Q: The target is a DRTGG domain-containing protein from Bacillota, possibly a single domain of it: MTVKEIVSLLHADILHTGAYLDTEINAAFGSDMMSDTLAYADSHTLLLTGLCTLQVLRTVEMLDIPVIVFVRGKIPSEDMLELAAETDTCILQTKMTMFNACGILYQAGLRGGEHHG

The starting binder is a nanobody: EVQLVESGGGVVQPGGSLRLSCAASGFTFNNYLMYWYRQAAGIERELIASILSRGVATYVDSVKGRFTISRDNSENTMYLQMNSLRAEDTGLYYCAAYPLDPEYLDDSDTYTYWGQGTLVTVSS

The predicted pose of the binder on its target:
Amino acid sequence: MTVKEIVSLLHADILHTGAYLDTEINAAFGSDMMSDTLAYADSHTLLLTGLCTLQVLRTVEMLDIPVIVFVRGKIPSEDMLELAAETDTCILQTKMTMFNACGILYQAGLRGGEHHG
Amino acid sequence: EVQLVESGGGVVQPGGSLRLSCAASGFTFNNYLMYWYRQAAGIERELIASILSRGVATYVDSVKGRFTISRDNSENTMYLQMNSLRAEDTGLYYCAAYPLDPEYLDDSDTYTYWGQGTLVTVSS
């Protein structure tokens, strides 16, 4: 599914467009632990997180993650948005909880990440 | 109550320029991320530019280098300078605002506030 379809499904706000709004996304991973994100997500994985820190943006940049969704209405700081302005990563925000957002995306055809070893 | 009113739309020839304004009221402007969206007939709105309260701007590729977003926080006004206009730039242009402070959030499904739009027509 495309990022634009994900925005519609999650009733999301777009905080940064990045380069990937029309890109096909086939996998998703939900976590507040960036060590797990490094293990299970890659350049084909949408990340869902409630962790609004600069570390999240560094992890996303390292993995070339195309889309991040901040759940539970979490608002990234302006410092985070300034850093994000230099990235290609699409940044979304939803009021939905992690479980509900993941469930909606799973029902729509996305699947979880796989351990990278 | 948050209100956004766009102005400056009109008819212009290809290659021409227009400057859009968005007057905001009902909030402290420096706590909002501001956007310009556009909507061509029969298509969903697309985000084309955004600007942080500190003035950091981002653009989609289709307008980069031709459009400049700016804001004057003391006048609660955002601007879009559109240069080198093309026929595909024709559409309704919407101002939008996203609160960066949880105290300004409402009960809607999304946190974005919308203006009513101003029409830009690029034709010879």
């Amino acid at each position: 599914m495309t990022v634009k379809e994900i925005v519609s499904l999650l009733h999301a706000d777009i905080l940064h467009t990045g380069a990937y709004l029309d890109t096909e996304i086939n996998a998703a991973f939900g976590s507040d632990m960036m060590s797990d994100t490094l293990a299970y997500a890659d350049s084909h994985t949408l990340l869902l997180t409630g962790l609004c820190t600069l570390q999240v943006l560094r992890t996303v940049e390292m993995l070339d993650i195309p889309v991040i969704v901040f759940v539970r209405g979490k608002i990234p700081s302006e410092d985070m948005l300034e850093l994000a302005a230099e990235t290609d990563t699409c940044i979304l925000q939803t009021k939905m909880t992690m479980f509900n957002a993941c469930g909606i995306l799973y029902q729509a055809g996305l699947r979880g990440g796989e351990h990278h070893g | 109550e948050v209100q956004l009113v766009e102005s400056g739309g009109g008819v212009v020839q290809p290659g021409g320029s227009l400057r859009l304004s968005c007057a905001a009221s009902g909030f402290t402007f420096n706590n909002y991320l501001m956007y310009w969206y556009r909507q061509a007939a029969g298509i969903e709105r697309e985000l084309i530019a955004s600007i942080l309260s500190r003035g950091v701007a981002t653009y989609v590729d289709s307008v980069k280098g031709r459009f400049t977003i700016s804001r004057d926080n003391s006048e609660n006004t955002m601007y879009l300078q559109m240069n080198s206009l093309r026929a595909e730039d024709t559409g309704l242009y919407y101002c939008a605002a996203y609160p960066l402070d949880p105290e300004y959030l409402d009960d809607s499904d999304t946190y974005t506030y919308w203006g009513q739009g101003t029409l830009v027509t690029v034709s010879s």

Where do they meet?

A: The nanobody's CDR2 loop faces an acidic target helix carrying Glu78, Asp79, Leu81 and Glu82. CDR3 covers the target's strand residues Asp13, Leu15 and Gln93 and loop residues Gly73, Ile75 and Lys95, while CDR1 and the framework lie near target Ile14. Numbering is sequential along each chain, not by an antibody scheme. All structures and binding effects here are computed with a model, not measured.

Q: What does L52Y do in the first round?

A: Predicted binding is weaker. Leu52 in CDR2 rests against Glu78, Leu81 and Glu82 of the target helix. Tyrosine may be too bulky there, though the variant has no reliable pose to confirm that.

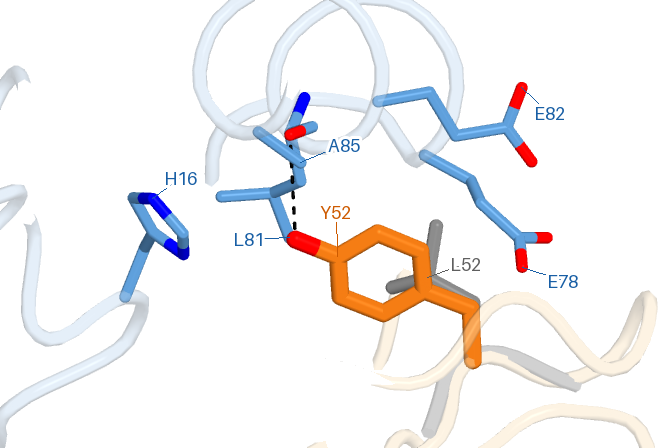
L52Y near target Glu78, Leu81 and Glu82, with the old side chain gray, the new one orange and target residues blue. In every panel, a dashed line is a polar contact in that particular model; the text follows the consensus of the predictions, so the two can differ.

Q: And Y111F?

A: Predicted affinity is far lower. Tyr111 in CDR3 makes a backbone hydrogen bond to target Asp13 and lies against Gly73, Gln93 and Lys95. Phenylalanine lacks only the hydroxyl, so that polar tip seems to matter, but the new complex is too uncertain to show how.

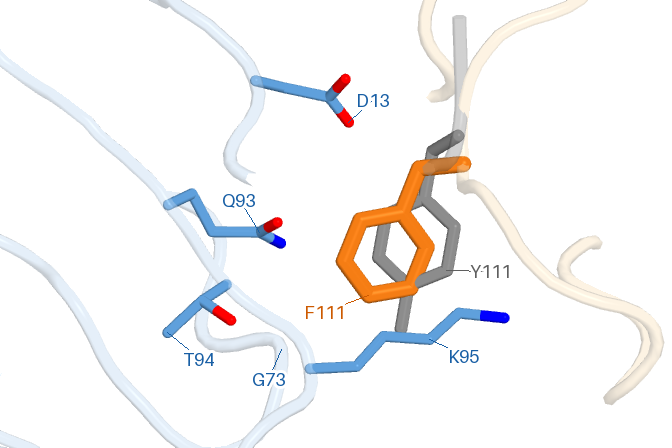
Y111F with target Asp13, Gly73, Gln93 and Lys95.

Q: How does R54T fare?

A: Computed binding goes down sharply. Arg54 in CDR2 forms salt bridges with target Glu78, Asp79 and Glu82, and also meets Glu78 through packing and a backbone hydrogen bond. The variant cannot be placed with confidence, but a short, neutral threonine would be expected to forfeit the charge pairing.

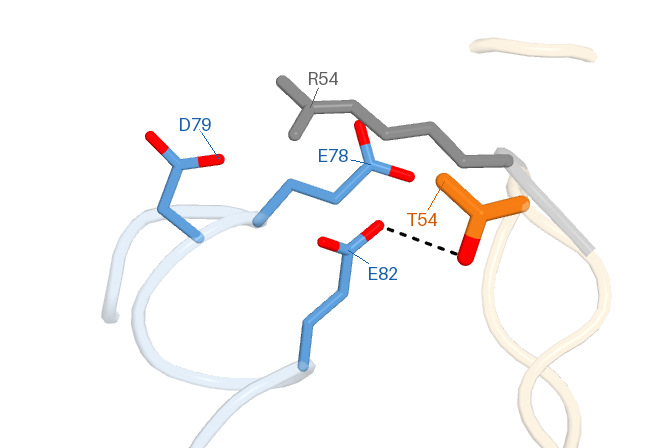
R54T beside target Glu78, Asp79 and Glu82.

Q: What about R54H at the same position?

A: Predicted binding is weaker than with arginine, again without a dependable pose. Histidine is shorter and mostly uncharged at neutral pH. Together, these substitutions suggest that the target's acidic cluster favors both reach and positive charge.

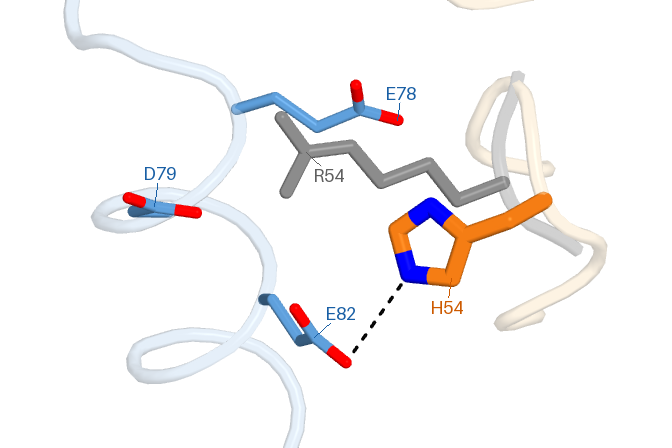
R54H beside target Glu78, Asp79 and Glu82.

Q: What happens with Y111Q?

A: It lowers predicted affinity. Glutamine offers a polar end but no ring to lay against target Gly73, Gln93 and Lys95. Its own contacts are unresolved, but polarity alone appears not to replace tyrosine.

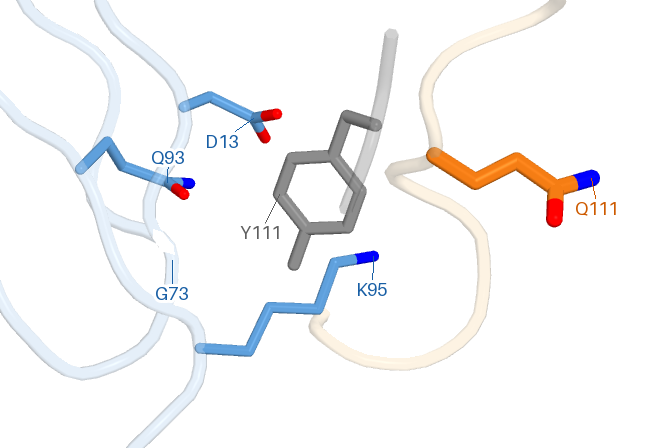
Y111Q with target Asp13, Gly73, Gln93 and Lys95.

Q: And D109T?

A: Computed binding goes down, so the starting sequence is still the best design so far. Asp109 in CDR3 only grazes target His11 and Lys95, and the variant's placement is uncertain. Such light contacts do not explain the loss.

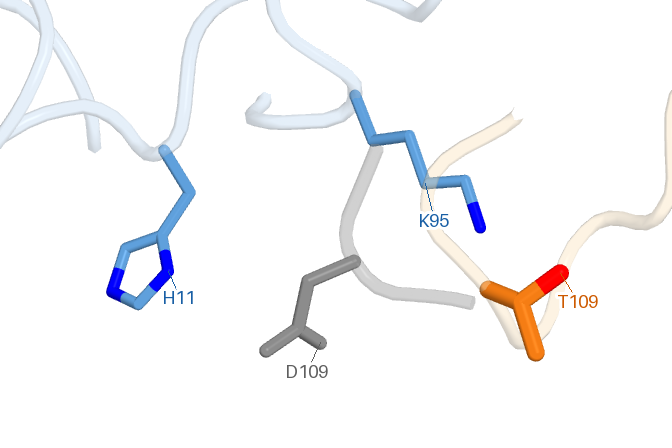
D109T, laid onto the earlier design's pose, near target His11 and Lys95.

Q: What does Y35F do?

A: Predicted binding is stronger, and the substitution is carried forward. Tyr35 in CDR1 hydrogen-bonds to the backbone of target Ile14, whereas Phe35 just brushes Ile14 and Leu15. Burying a hydroxyl means stripping water from it, and perhaps this hydrogen bond does not repay that cost.

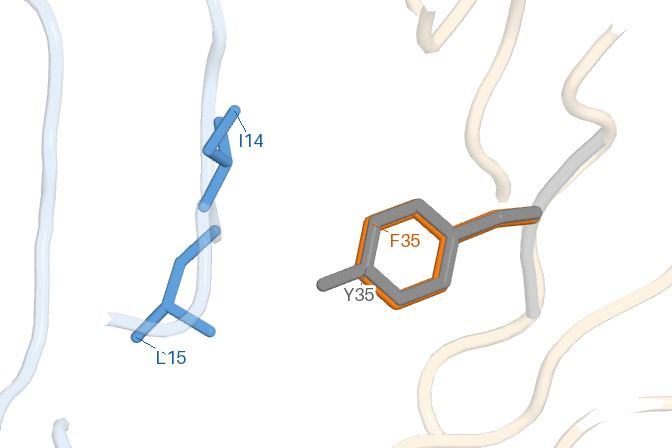
Y35F next to target Ile14 and Leu15.

Q: What comes of adding D106N?

A: Predicted affinity is higher, making Y35F+D106N the best design so far. In this comparison, both aspartate and asparagine at this CDR3 position only skim target Lys95. The substitution removes a negative charge while keeping the shape, but the contacts leave the gain unexplained.

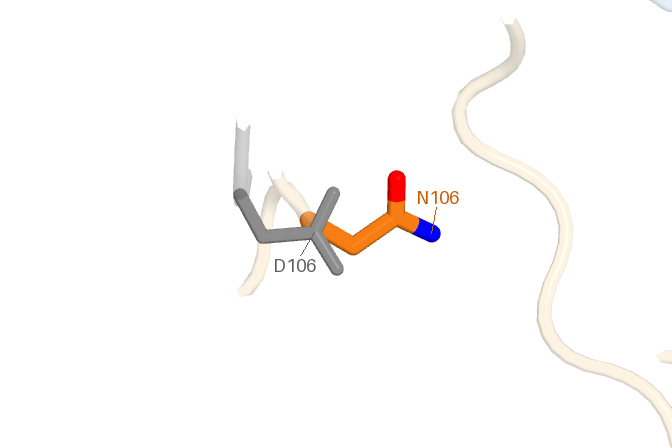
D106N, with no target residue close enough to be drawn.

Q: How about S53P?

A: Computed binding goes up, and the proline stays. Ser53 in CDR2 hydrogen-bonds to target Glu78 through both backbone and side chain, while Pro53 simply sits against that residue. Proline restricts the backbone, so it may steady the loop between the binder's Leu52 and Arg54 enough to outweigh the lost bonds.

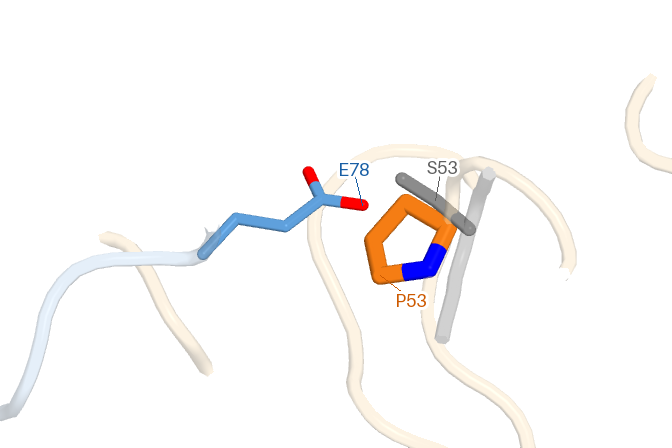
S53P beside target Glu78.

Q: And S108G?

A: This round gives stronger predicted binding, so the best design so far is Y35F+S53P+D106N+S108G. The CDR3 residue makes a backbone hydrogen bond to target Lys95 both before and after, which needs no side chain. Glycine might let the loop turn with less strain, though the unchanged contact cannot establish that.

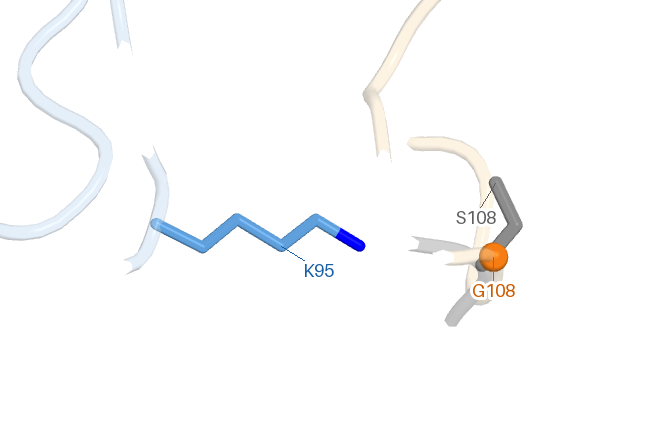
S108G beside target Lys95.

Q: What does Y111H do on that background?

A: Predicted affinity is lower. Here the binder's Tyr111 has its backbone bond to target Asp13 and nestles against Ile75 as well as Gly73, Gln93 and Lys95. His111 retains only a faint contact with Asp13, suggesting that the smaller ring cannot span this surface.

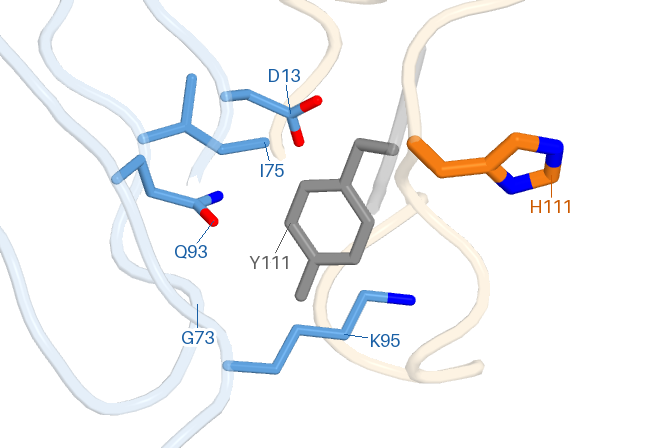
Y111H with target Asp13, Gly73, Ile75, Gln93 and Lys95.

Q: How does L33I compare?

A: Computed binding goes down. Leu33 in CDR1 leans on target Leu15, and Ile33 reaches both Leu15 and Leu81. The binder's Phe35 also settles onto target Leu15, and its Leu100 onto Leu81. These added contacts do not account for the loss; isoleucine's branching close to the backbone may fit the nanobody itself less well.

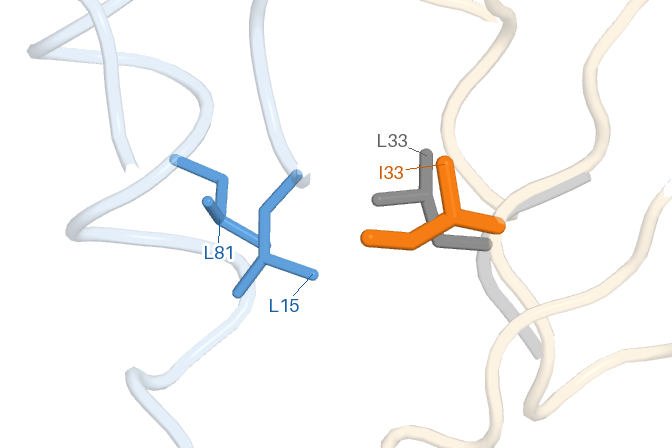
L33I near target Leu15 and Leu81.

Q: What if Y111Q is made again, now in the best design so far?

A: Predicted binding is much weaker. Gln111 keeps none of tyrosine's hold on the target, and the effect spreads along CDR3. Asn106 loses a backbone bond to target Lys95, Thr110 its packing against target Asp13, and Thr112 its backbone bond to Asp13. The binder's Phe35, Leu100 and Thr110 gain packing against target Ile14, Leu81 and Ile75, respectively, without making up the difference. Tyr111 may therefore help position its neighbors.

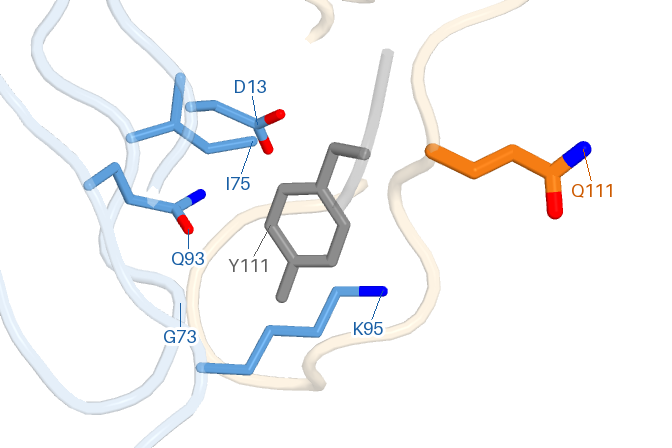
Y111Q with target Asp13, Gly73, Ile75, Gln93 and Lys95.

Q: And Y98F?

A: Predicted affinity is about the same, and the substitution is not kept. Tyr98 in CDR3 lies against target Asp13 and Leu15 and hydrogen-bonds to Gln93. Phe98 keeps that packing and trades the bond for packing against Gln93 and Ile75. Meanwhile, target Ile75 gains contact with the binder's Pro102 and loses it with Tyr111. At position 98, the hydroxyl appears dispensable.

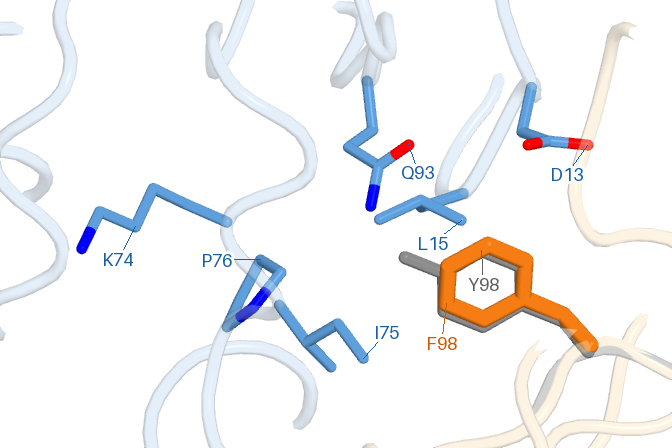
Y98F among target Asp13, Leu15, Ile75 and Gln93.

Q: What happens with L100K?

A: Computed binding drops steeply. Leu100 in CDR3 makes only glancing contact with target Ile75, Pro76 and Leu81, and the lysine variant yields no trustworthy pose. Those neighbors are all nonpolar, so a charge among them could be costly even where leucine touches little.

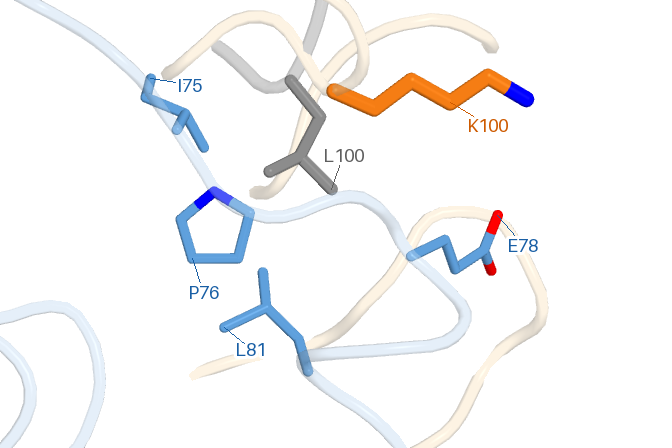
L100K near target Ile75, Pro76, Glu78 and Leu81.

Q: How does Y111R fare?

A: It leaves predicted affinity far lower. In place of tyrosine's backbone bond and broad packing, Arg111 has only marginal contact with target Asp13, Gln93 and Lys95. The binder's Asn106 also loses its backbone bond to Lys95. A flexible chain probably cannot mimic the flat ring, and its positive charge may sit poorly beside that lysine.

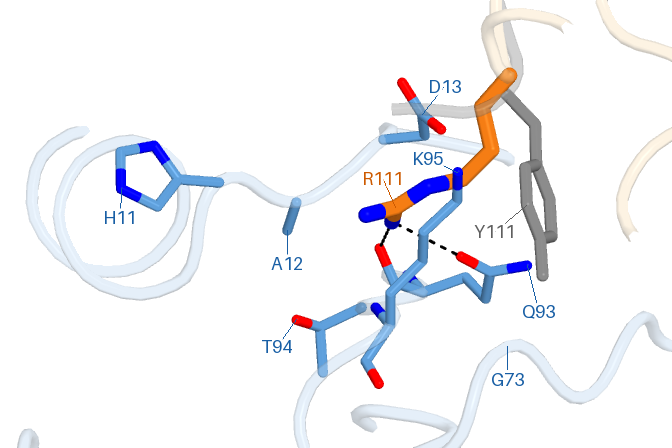
Y111R with target Asp13, Gly73, Gln93 and Lys95.

Q: And T110W?

A: Predicted binding is far weaker. Thr110 in CDR3 sits against target Asp13, whereas Trp110 lies on Gly73 and Lys95. The binder's Asn106 and Gly108 lose their backbone bonds to target Lys95, and Tyr111 loses its own to Asp13, although Leu100 gains packing against target Leu81. The large ring seems to push the loop out of alignment.

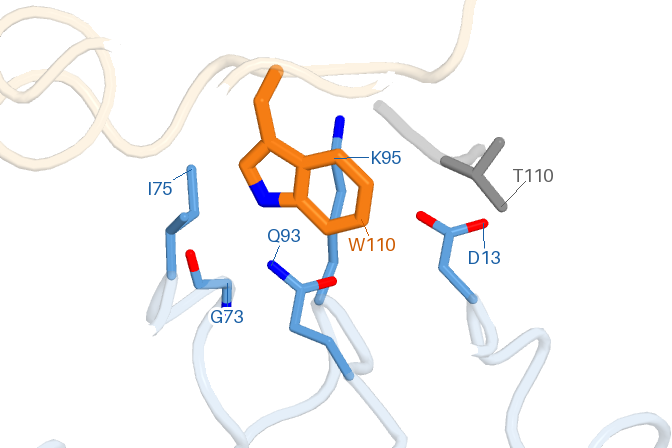
T110W, with the old binder laid onto the new pose, near target Asp13, Gly73 and Lys95.

Q: Which design ranks highest overall?

A: Y35F+S53P+D106N+S108G, which has much stronger predicted binding than the start and a confidently modelled interface. Its sequence is: EVQLVESGGGVVQPGGSLRLSCAASGFTFNNYLMFWYRQAAGIERELIASILPRGVATYVDSVKGRFTISRDNSENTMYLQMNSLRAEDTGLYYCAAYPLDPEYLNDGDTYTYWGQGTLVTVSS

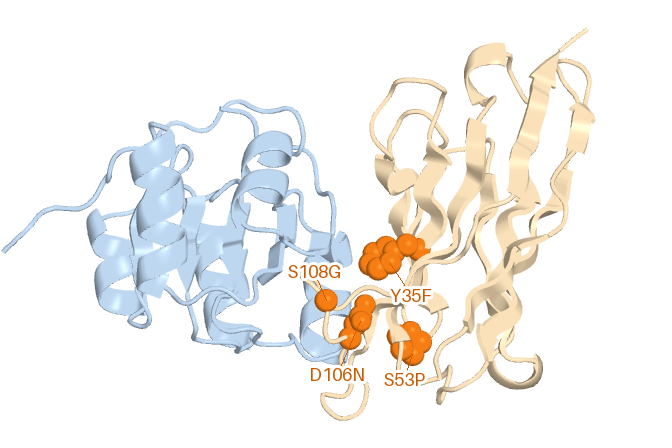
The whole final complex, with the target pale blue, the binder pale orange and the side chains changed by Y35F+S53P+D106N+S108G as orange spheres.

Q: So what does this target want from a binder?

A: At the acidic helix, the predictions favor a long, positive arginine at binder position 54 to pair with target Glu78, Asp79 and Glu82, alongside leucine at 52 and proline at 53. In CDR3 they favor tyrosine at 111, apparently for both ring and hydroxyl, and a compact threonine at 110. That loop does best with asparagine at 106, glycine at 108 and aspartate at 109, and with its backbone bonds to target Asp13 and Lys95 intact. Near target Ile14 and Leu15, the preference is for leucine at binder position 33, phenylalanine at 35, and either tyrosine or phenylalanine at 98.

The predictions disfavor bulky aromatics at 52 or 110, shorter neutral residues at 54, lysine at 100 beside the nonpolar patch, and every replacement tried for Tyr111. Extra contacts alone are no assurance of higher predicted affinity.